Designing a nanobody against a bacterial DUF35 protein

An aspartate in a loop offers a negative charge beside the greasy strands of this site on the target, a bacterial DUF35 domain-containing protein. The binder is a nanobody. All structures and binding effects described here come from computation, not experiment.

Target sequence: MAAIYKVSYVVTGEDHPGAILNVDHMPEVGEKVELGRRRFVVVEVFELVPPRGEFHFLHATLAADDE

Starting nanobody: QVQLVESGGGLAKPGGSLRLSCVATGTSYRIILMGWYRQAPGKDRELVAEITISGTTRYADSVKGRFTISRDDAKNAVYLQMSDLKSEDTAVYYCNIKEIDIDGGIVELYSYWGQGTRVTVSS

Folding the sequences together gives this model.
Amino acid sequence: MAAIYKVSYVVTGEDHPGAILNVDHMPEVGEKVELGRRRFVVVEVFELVPPRGEFHFLHATLAADDE
Amino acid sequence: QVQLVESGGGLAKPGGSLRLSCVATGTSYRIILMGWYRQAPGKDRELVAEITISGTTRYADSVKGRFTISRDDAKNAVYLQMSDLKSEDTAVYYCNIKEIDIDGGIVELYSYWGQGTRVTVSS
Repeated sequence: MAAIYKVSYVVTGEDHPGAILNVDHMPEVGEKVELGRRRFVVVEVFELVPPRGEFHFLHATLAADDE
Repeated sequence: QVQLVESGGGLAKPGGSLRLSCVATGTSYRIILMGWYRQAPGKDRELVAEITISGTTRYADSVKGRFTISRDDAKNAVYLQMSDLKSEDTAVYYCNIKEIDIDGGIVELYSYWGQGTRVTVSS
């Protein structure tokens, strides 16, 4: 059974609602994330609570992706 | 219910200092992001400073080197030490927190705002 990652995304640098998404991979620092039509970069990751079976609960802090 | 209590504003002279405090009560789990915004009359609200749960800080360019943000997780408090105050720092300052609530595998994000504390810098 494949792991399911529930990730809370909190955006820094501005007042943004963030998002909670289910993804199929562990978020990593440096990863690019699109929320709507905006692009962000993951700057920190940590576990919220221990996994429940194949479900993982993570937090990823986002910063604007300057290009 | 989450409540934010701000204090420490008031009148200061140019070059002076003030320390703002914001204490959150009634939070349910983890406060991920704490910060201060400000709004001067007739202007849009702007981010002044913020600090993440890991301690990473961000400052507006206009306050960098003069203001310092810190948090005390035991008290659910965030502080803004303002030094070398200038007239352009005059504004209402608002505390903001973003918290995560987890209940039975349901994850939710919440954002809460304080009522504001006035800072006036004038000669």

Numbering is sequential along each chain, not an antibody scheme. That aspartate, target Asp15, forms a salt bridge with binder Lys98 and accepts a backbone hydrogen bond from binder Tyr37. Every mutation is in the binder, and each variant is compared with the baseline, the best design so far.

What follows from phenylalanine in place of Arg30, leucine in place of Ile32 and leucine in place of Glu50? Arg30 grazes target Phe46, Glu47 and Leu48; Ile32 contacts target Val10, Phe46 and His59; Glu50 touches target Thr12 and hydrogen-bonds to the Gly13 backbone.

Result: Predicted affinity decreases sharply, and no reliable pose emerges. Leu50's side chain cannot hydrogen-bond, which may contribute.

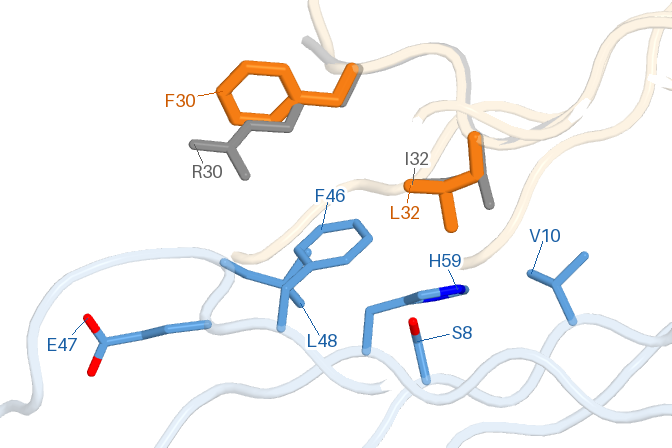
Leucine at 32 and phenylalanine at 30, overlaid on the baseline pose near target Val10, Phe46 and His59, with old side chains gray, new ones orange and target residues blue. Throughout, dashed lines are the polar contacts of just the one model drawn; some don't hold up in repeat predictions, and the text doesn't count them.

How about valine in place of Ile32, which meets target Val10, Phe46 and His59, and lysine in place of Gly104, which skims target Arg52?

Result: Predicted binding is essentially unchanged. The shorter Val32 gives up Phe46 and Lys104 stays peripheral, while binder Thr52 gains a hydrogen bond to target Glu44, perhaps compensating.

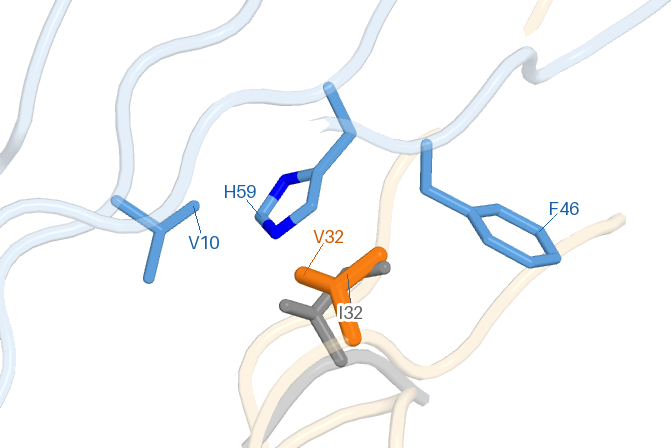
Valine at 32 beside target Val10, Phe46 and His59.

What comes of asparagine in place of Glu50, the partner of target Thr12 and Gly13, and threonine in place of Val107, which rests against target Lys6 and Ile20?

Result: The pair is predicted to weaken binding greatly. Asn50 loses the Gly13 hydrogen bond, Thr107 only brushes Ile20, and binder Tyr37 leaves target Asp15. Asparagine may be too short, and threonine too polar for a greasy patch.

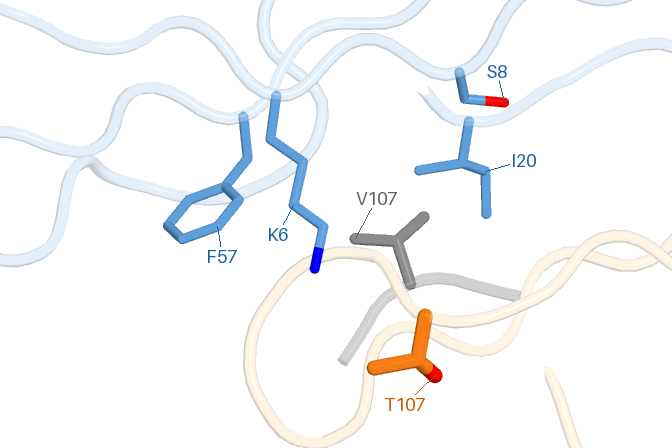
Threonine at 107 with target Lys6, Ile20 and Phe57.

At these now familiar positions, what about glutamine in place of Ile32, histidine in place of Glu50 and leucine in place of Val107?

Result: This variant is predicted to bind more weakly. Gln32 hydrogen-bonds to target Ser8 and His59, His50 keeps the Gly13 bond, and Leu107 adds target Phe57. However, both polar links to target Asp15 vanish, probably outweighing the gains.

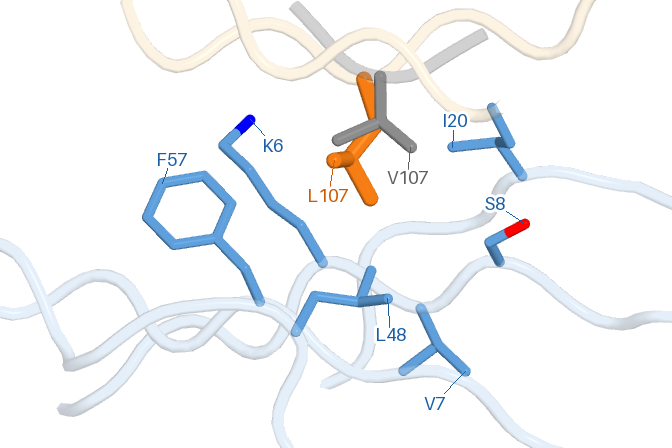
Leucine at 107 among target Lys6, Ile20 and Phe57.

What if phenylalanine in place of Tyr29, which lies against target Val49, accompanies valine in place of Ile32, the neighbour of target Val10, Phe46 and His59?

Result: Predicted affinity increases, and both mutations enter the baseline. Phe29 covers target Leu48 as well as Val49, Val32 keeps only His59, and binder Thr52 bonds to target Glu44. A ring without a hydroxyl plausibly suits those two aliphatic side chains.

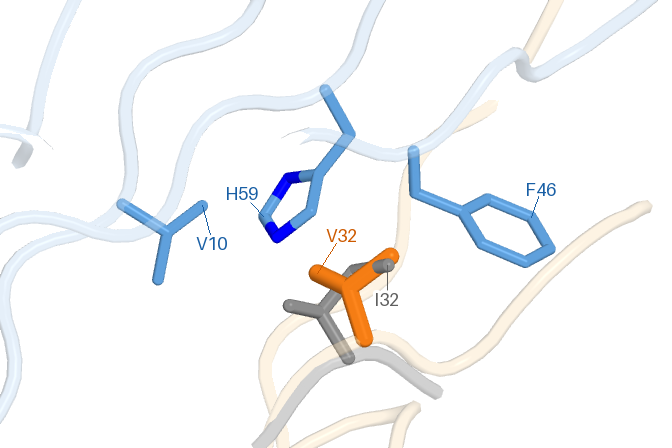
Valine at 32 near target Val10, Phe46 and His59.

How does the design respond to isoleucine in place of Val107, now touching target Lys6, Ile20 and Phe57, and tyrosine in place of Glu108, which grazes target Ile20?

Result: The mutations are predicted to boost binding, and both are kept. Ile107 has the same partners and Tyr108 has no lasting one, so the contacts leave the gain unexplained.

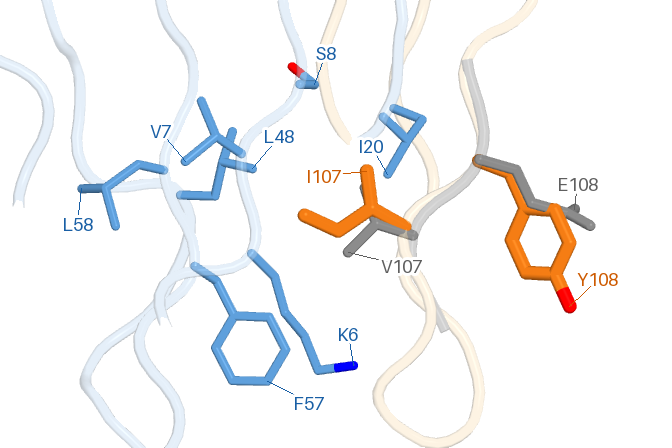
Isoleucine at 107 and tyrosine at 108 with target Lys6, Ile20 and Phe57.

What happens with arginine in place of Phe29, aspartate in place of Ile53 and glycine in place of Ser54? Phe29 covers target Leu48 and Val49, Ile53 meets target Phe46, and Ser54 hydrogen-bonds to target Glu44.

Result: Predicted affinity decreases steeply, with no dependable pose. Putting charges against hydrophobic partners and removing a hydroxyl could each be costly.

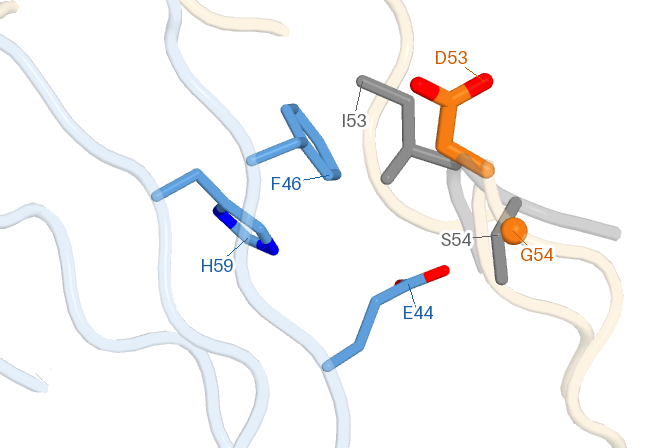
Aspartate at 53 and glycine at 54 with target Glu44, Phe46 and His59.

What about aspartate in place of Gly105, which skims target Lys6 and Phe57, and tryptophan in place of Ile107, which contacts both and target Ile20?

Result: These are predicted to diminish binding. Asp105 only brushes Lys6. Trp107 adds target Leu48, but binder Ile100 and Ile102 lose contacts, and binder Tyr37 loses its bond to target Asp15. The bulky ring may displace its neighbours.

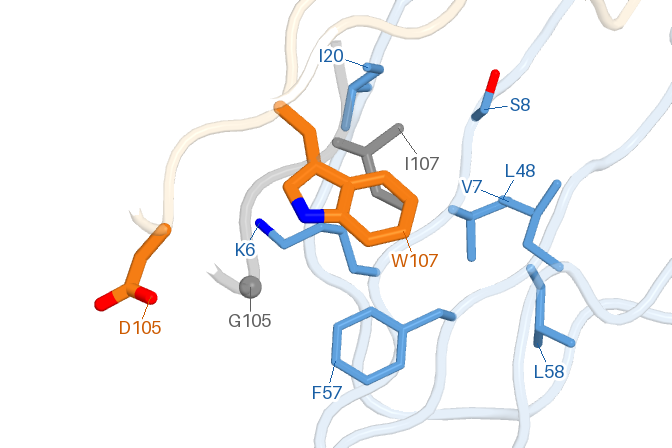
Tryptophan at 107 and aspartate at 105 near target Lys6, Ile20, Leu48 and Phe57.

What is the effect of glycine in place of Leu33, which sits on target Val10 and Thr12, with alanine in place of Gly105, marginally touching target Lys6 and Phe57?

Result: The variant is predicted to bind far more weakly. Ala105 makes a backbone hydrogen bond to Lys6 and touches target Phe55, but Gly33 holds nothing steadily and both polar links to target Asp15 disappear. Removing leucine probably leaves a central gap.

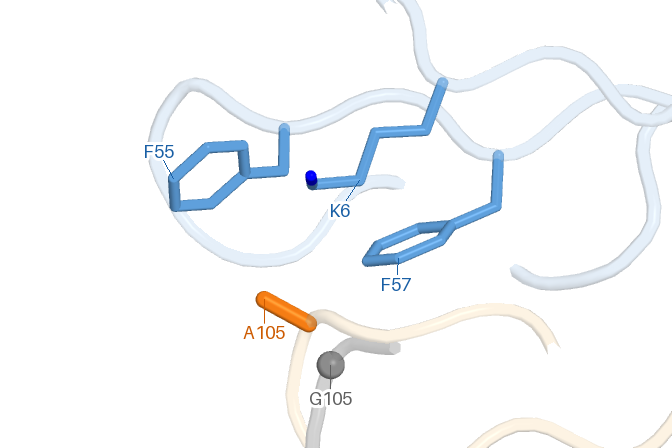
Alanine at 105 beside target Lys6, Phe55 and Phe57.

How does CDR1 fare with tryptophan in place of Arg30, tyrosine in place of Val32 and isoleucine in place of Leu33? The old residues contact target Phe46, His59, and Val10 with Thr12, respectively.

Result: The trio is predicted to diminish binding severely, and no trustworthy pose results. Two large rings may crowd the strand surface.

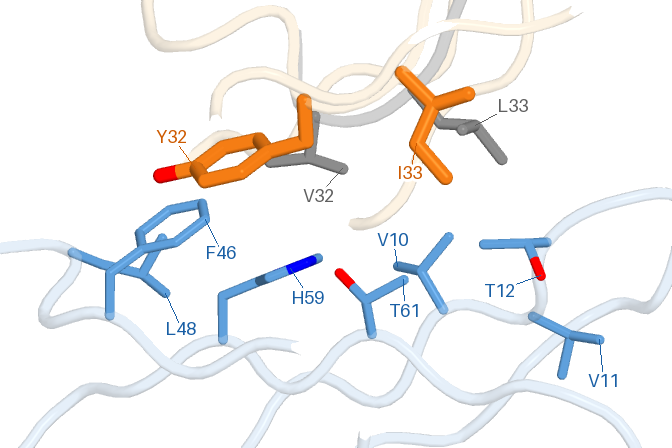
Isoleucine at 33 and tyrosine at 32 with target Val10, Thr12 and His59.

What follows from tyrosine in place of Phe29, leucine in place of Ile53 and phenylalanine in place of Arg58? The old residues touch target Leu48 with Val49, Phe46, and Gly13, respectively.

Result: Predicted affinity decreases. Tyr29 hydrogen-bonds to the Leu48 backbone but leaves Val49, while Leu53 and Phe58 keep their partners. Both polar links to target Asp15 break again, a likely cost.

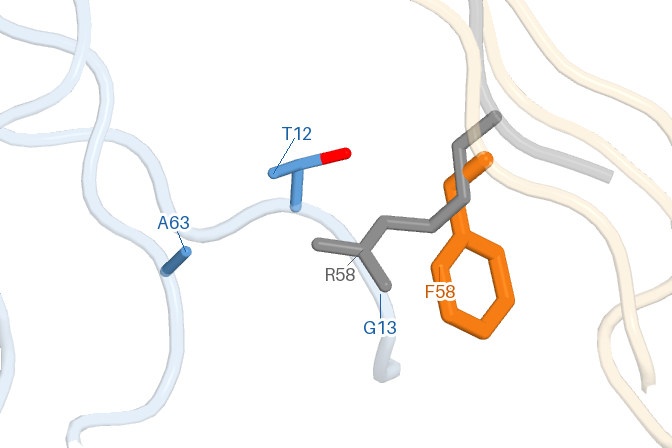
Phenylalanine at 58 near target Thr12, Gly13 and Ala63.

What comes of arginine in place of Thr52, which hydrogen-bonds to target Glu44, and threonine in place of Lys98, which contacts target Val10 and pairs with Asp15?

Result: This is predicted to weaken binding drastically, leaving the pose uncertain. Threonine cannot form the salt bridge, and arginine may be too long for its spot.

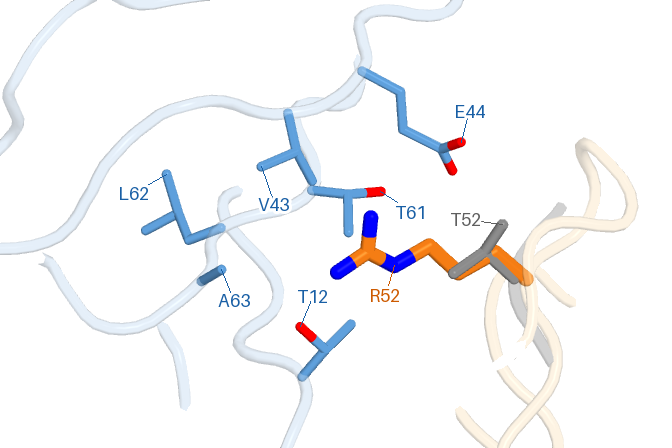
Arginine at 52, overlaid on the baseline pose near target Val43, Glu44 and Thr61.

How about isoleucine in place of Leu33, on target Val10 and Thr12, with aspartate in place of Gly105, at the fringe of target Lys6 and Phe57?

Result: The variant is predicted to bind more weakly. Yet Ile33 retains both partners and Asp105 gains a salt bridge to target Arg52, so the contacts offer no clear explanation.

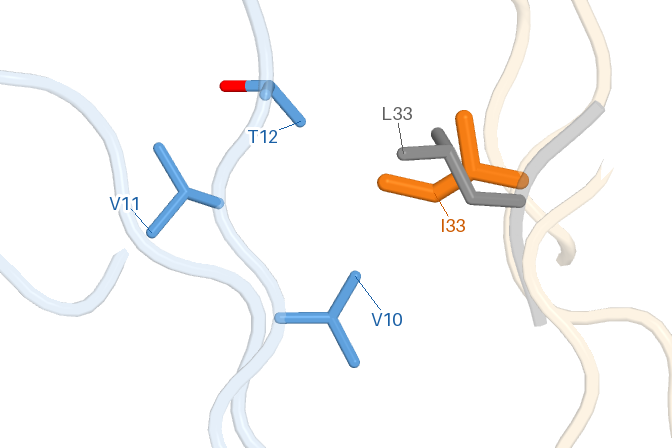
Isoleucine at 33 beside target Val10, Val11 and Thr12.

What happens with phenylalanine in place of Ile53, isoleucine in place of Thr56 and valine in place of Ile100? Ile53 meets target Phe46, Thr56 grazes target Glu44, and Ile100 contacts target Ser8, Leu48 and His59.

Result: Together they are predicted to strengthen binding, and all join the baseline. Phe53 stays on Phe46, Ile56 reaches target Val43, and Val100 releases His59. Binder Ser54 adds a backbone bond to Glu44. Aromatic pairing and wider hydrophobic coverage may both help.

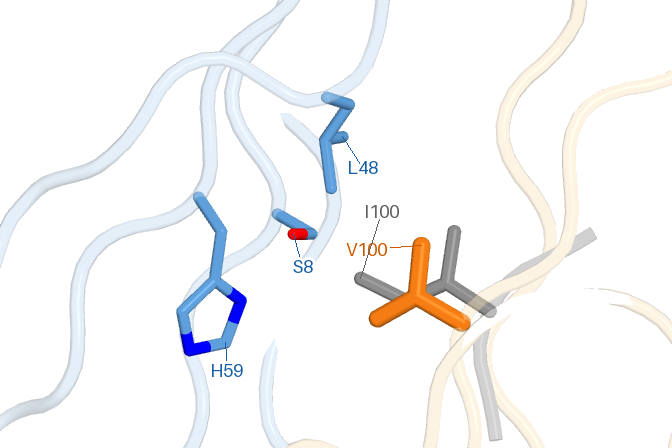
Valine at 100 with target Ser8, Leu48 and His59.

What about tyrosine in place of Phe53, against target Phe46, and glycine in place of Ser111, which brushes target Asp15?

Result: Predicted affinity holds about level, so the baseline stands. Tyr53 still meets Phe46 and Gly111 makes no steady contact, suggesting that either ring serves and the serine matters little.

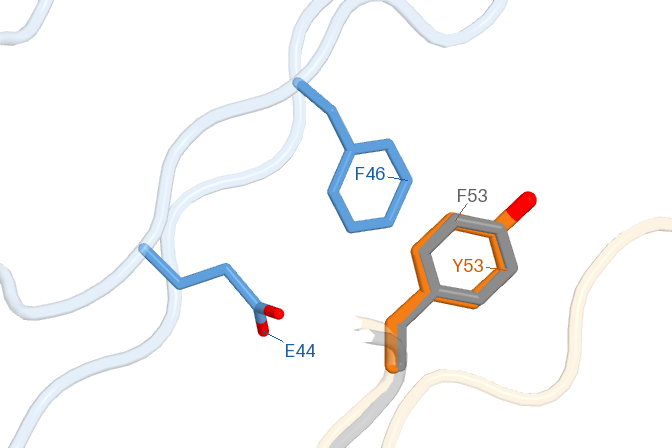
Tyrosine at 53 near target Glu44 and Phe46.

What is the effect of glutamate in place of Arg30, on target Phe46, and leucine in place of Val32, on target Val10 and His59?

Result: The pair is predicted to diminish binding. Leu32 adds Phe46, but Glu30 loses steady contact, perhaps repelled by nearby target Glu47.

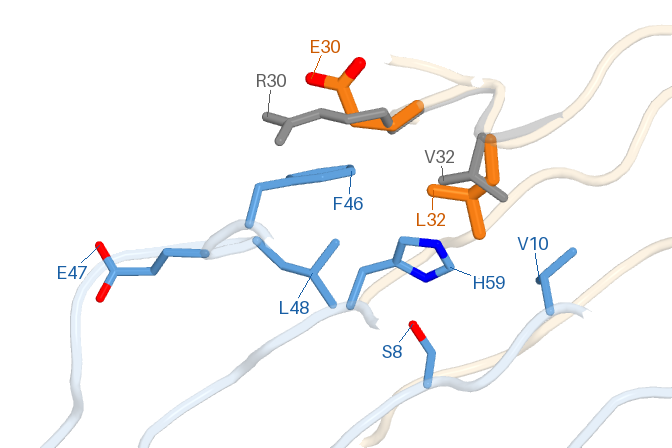
Leucine at 32 and glutamate at 30 with target Val10, Phe46, Glu47 and His59.

The best design carries Phe29, Val32, Phe53, Ile56, Val100, Ile107 and Tyr108. It is predicted to bind far more tightly than the start, with a confidently modelled interface.

Final nanobody: QVQLVESGGGLAKPGGSLRLSCVATGTSFRIVLMGWYRQAPGKDRELVAEITFSGITRYADSVKGRFTISRDDAKNAVYLQMSDLKSEDTAVYYCNIKEVDIDGGIIYLYSYWGQGTRVTVSS

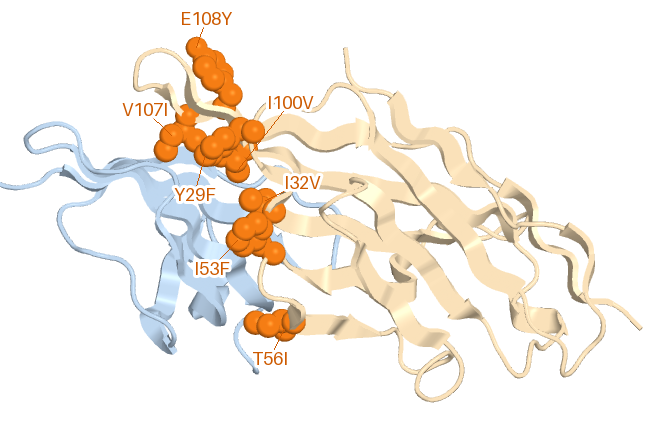
The whole final complex, with the target pale blue, the binder pale orange and side chains that differ from the start as orange spheres.

The predictions favor preserving the polar anchors: binder Lys98 and Tyr37 at target Asp15, Glu50 at the target Gly13 backbone, and the small hydroxyl-bearing Thr52 and Ser54 at target Glu44. Around them, they favor fitted hydrophobic side chains on the binder: phenylalanine at 29 for target Leu48, valine at 32 and leucine at 33 over target Val10, an aromatic at 53 for target Phe46, isoleucine at 56 for target Val43, valine at 100 by target Ser8, and isoleucine at 107 for target Ile20 and Phe57.

Because mutations came in groups, these preferences are inferences. The predictions argue against replacing binder Arg30, putting charges on greasy patches, placing bulky rings at binder positions 32 or 107, and gaining contacts elsewhere at the expense of target Asp15.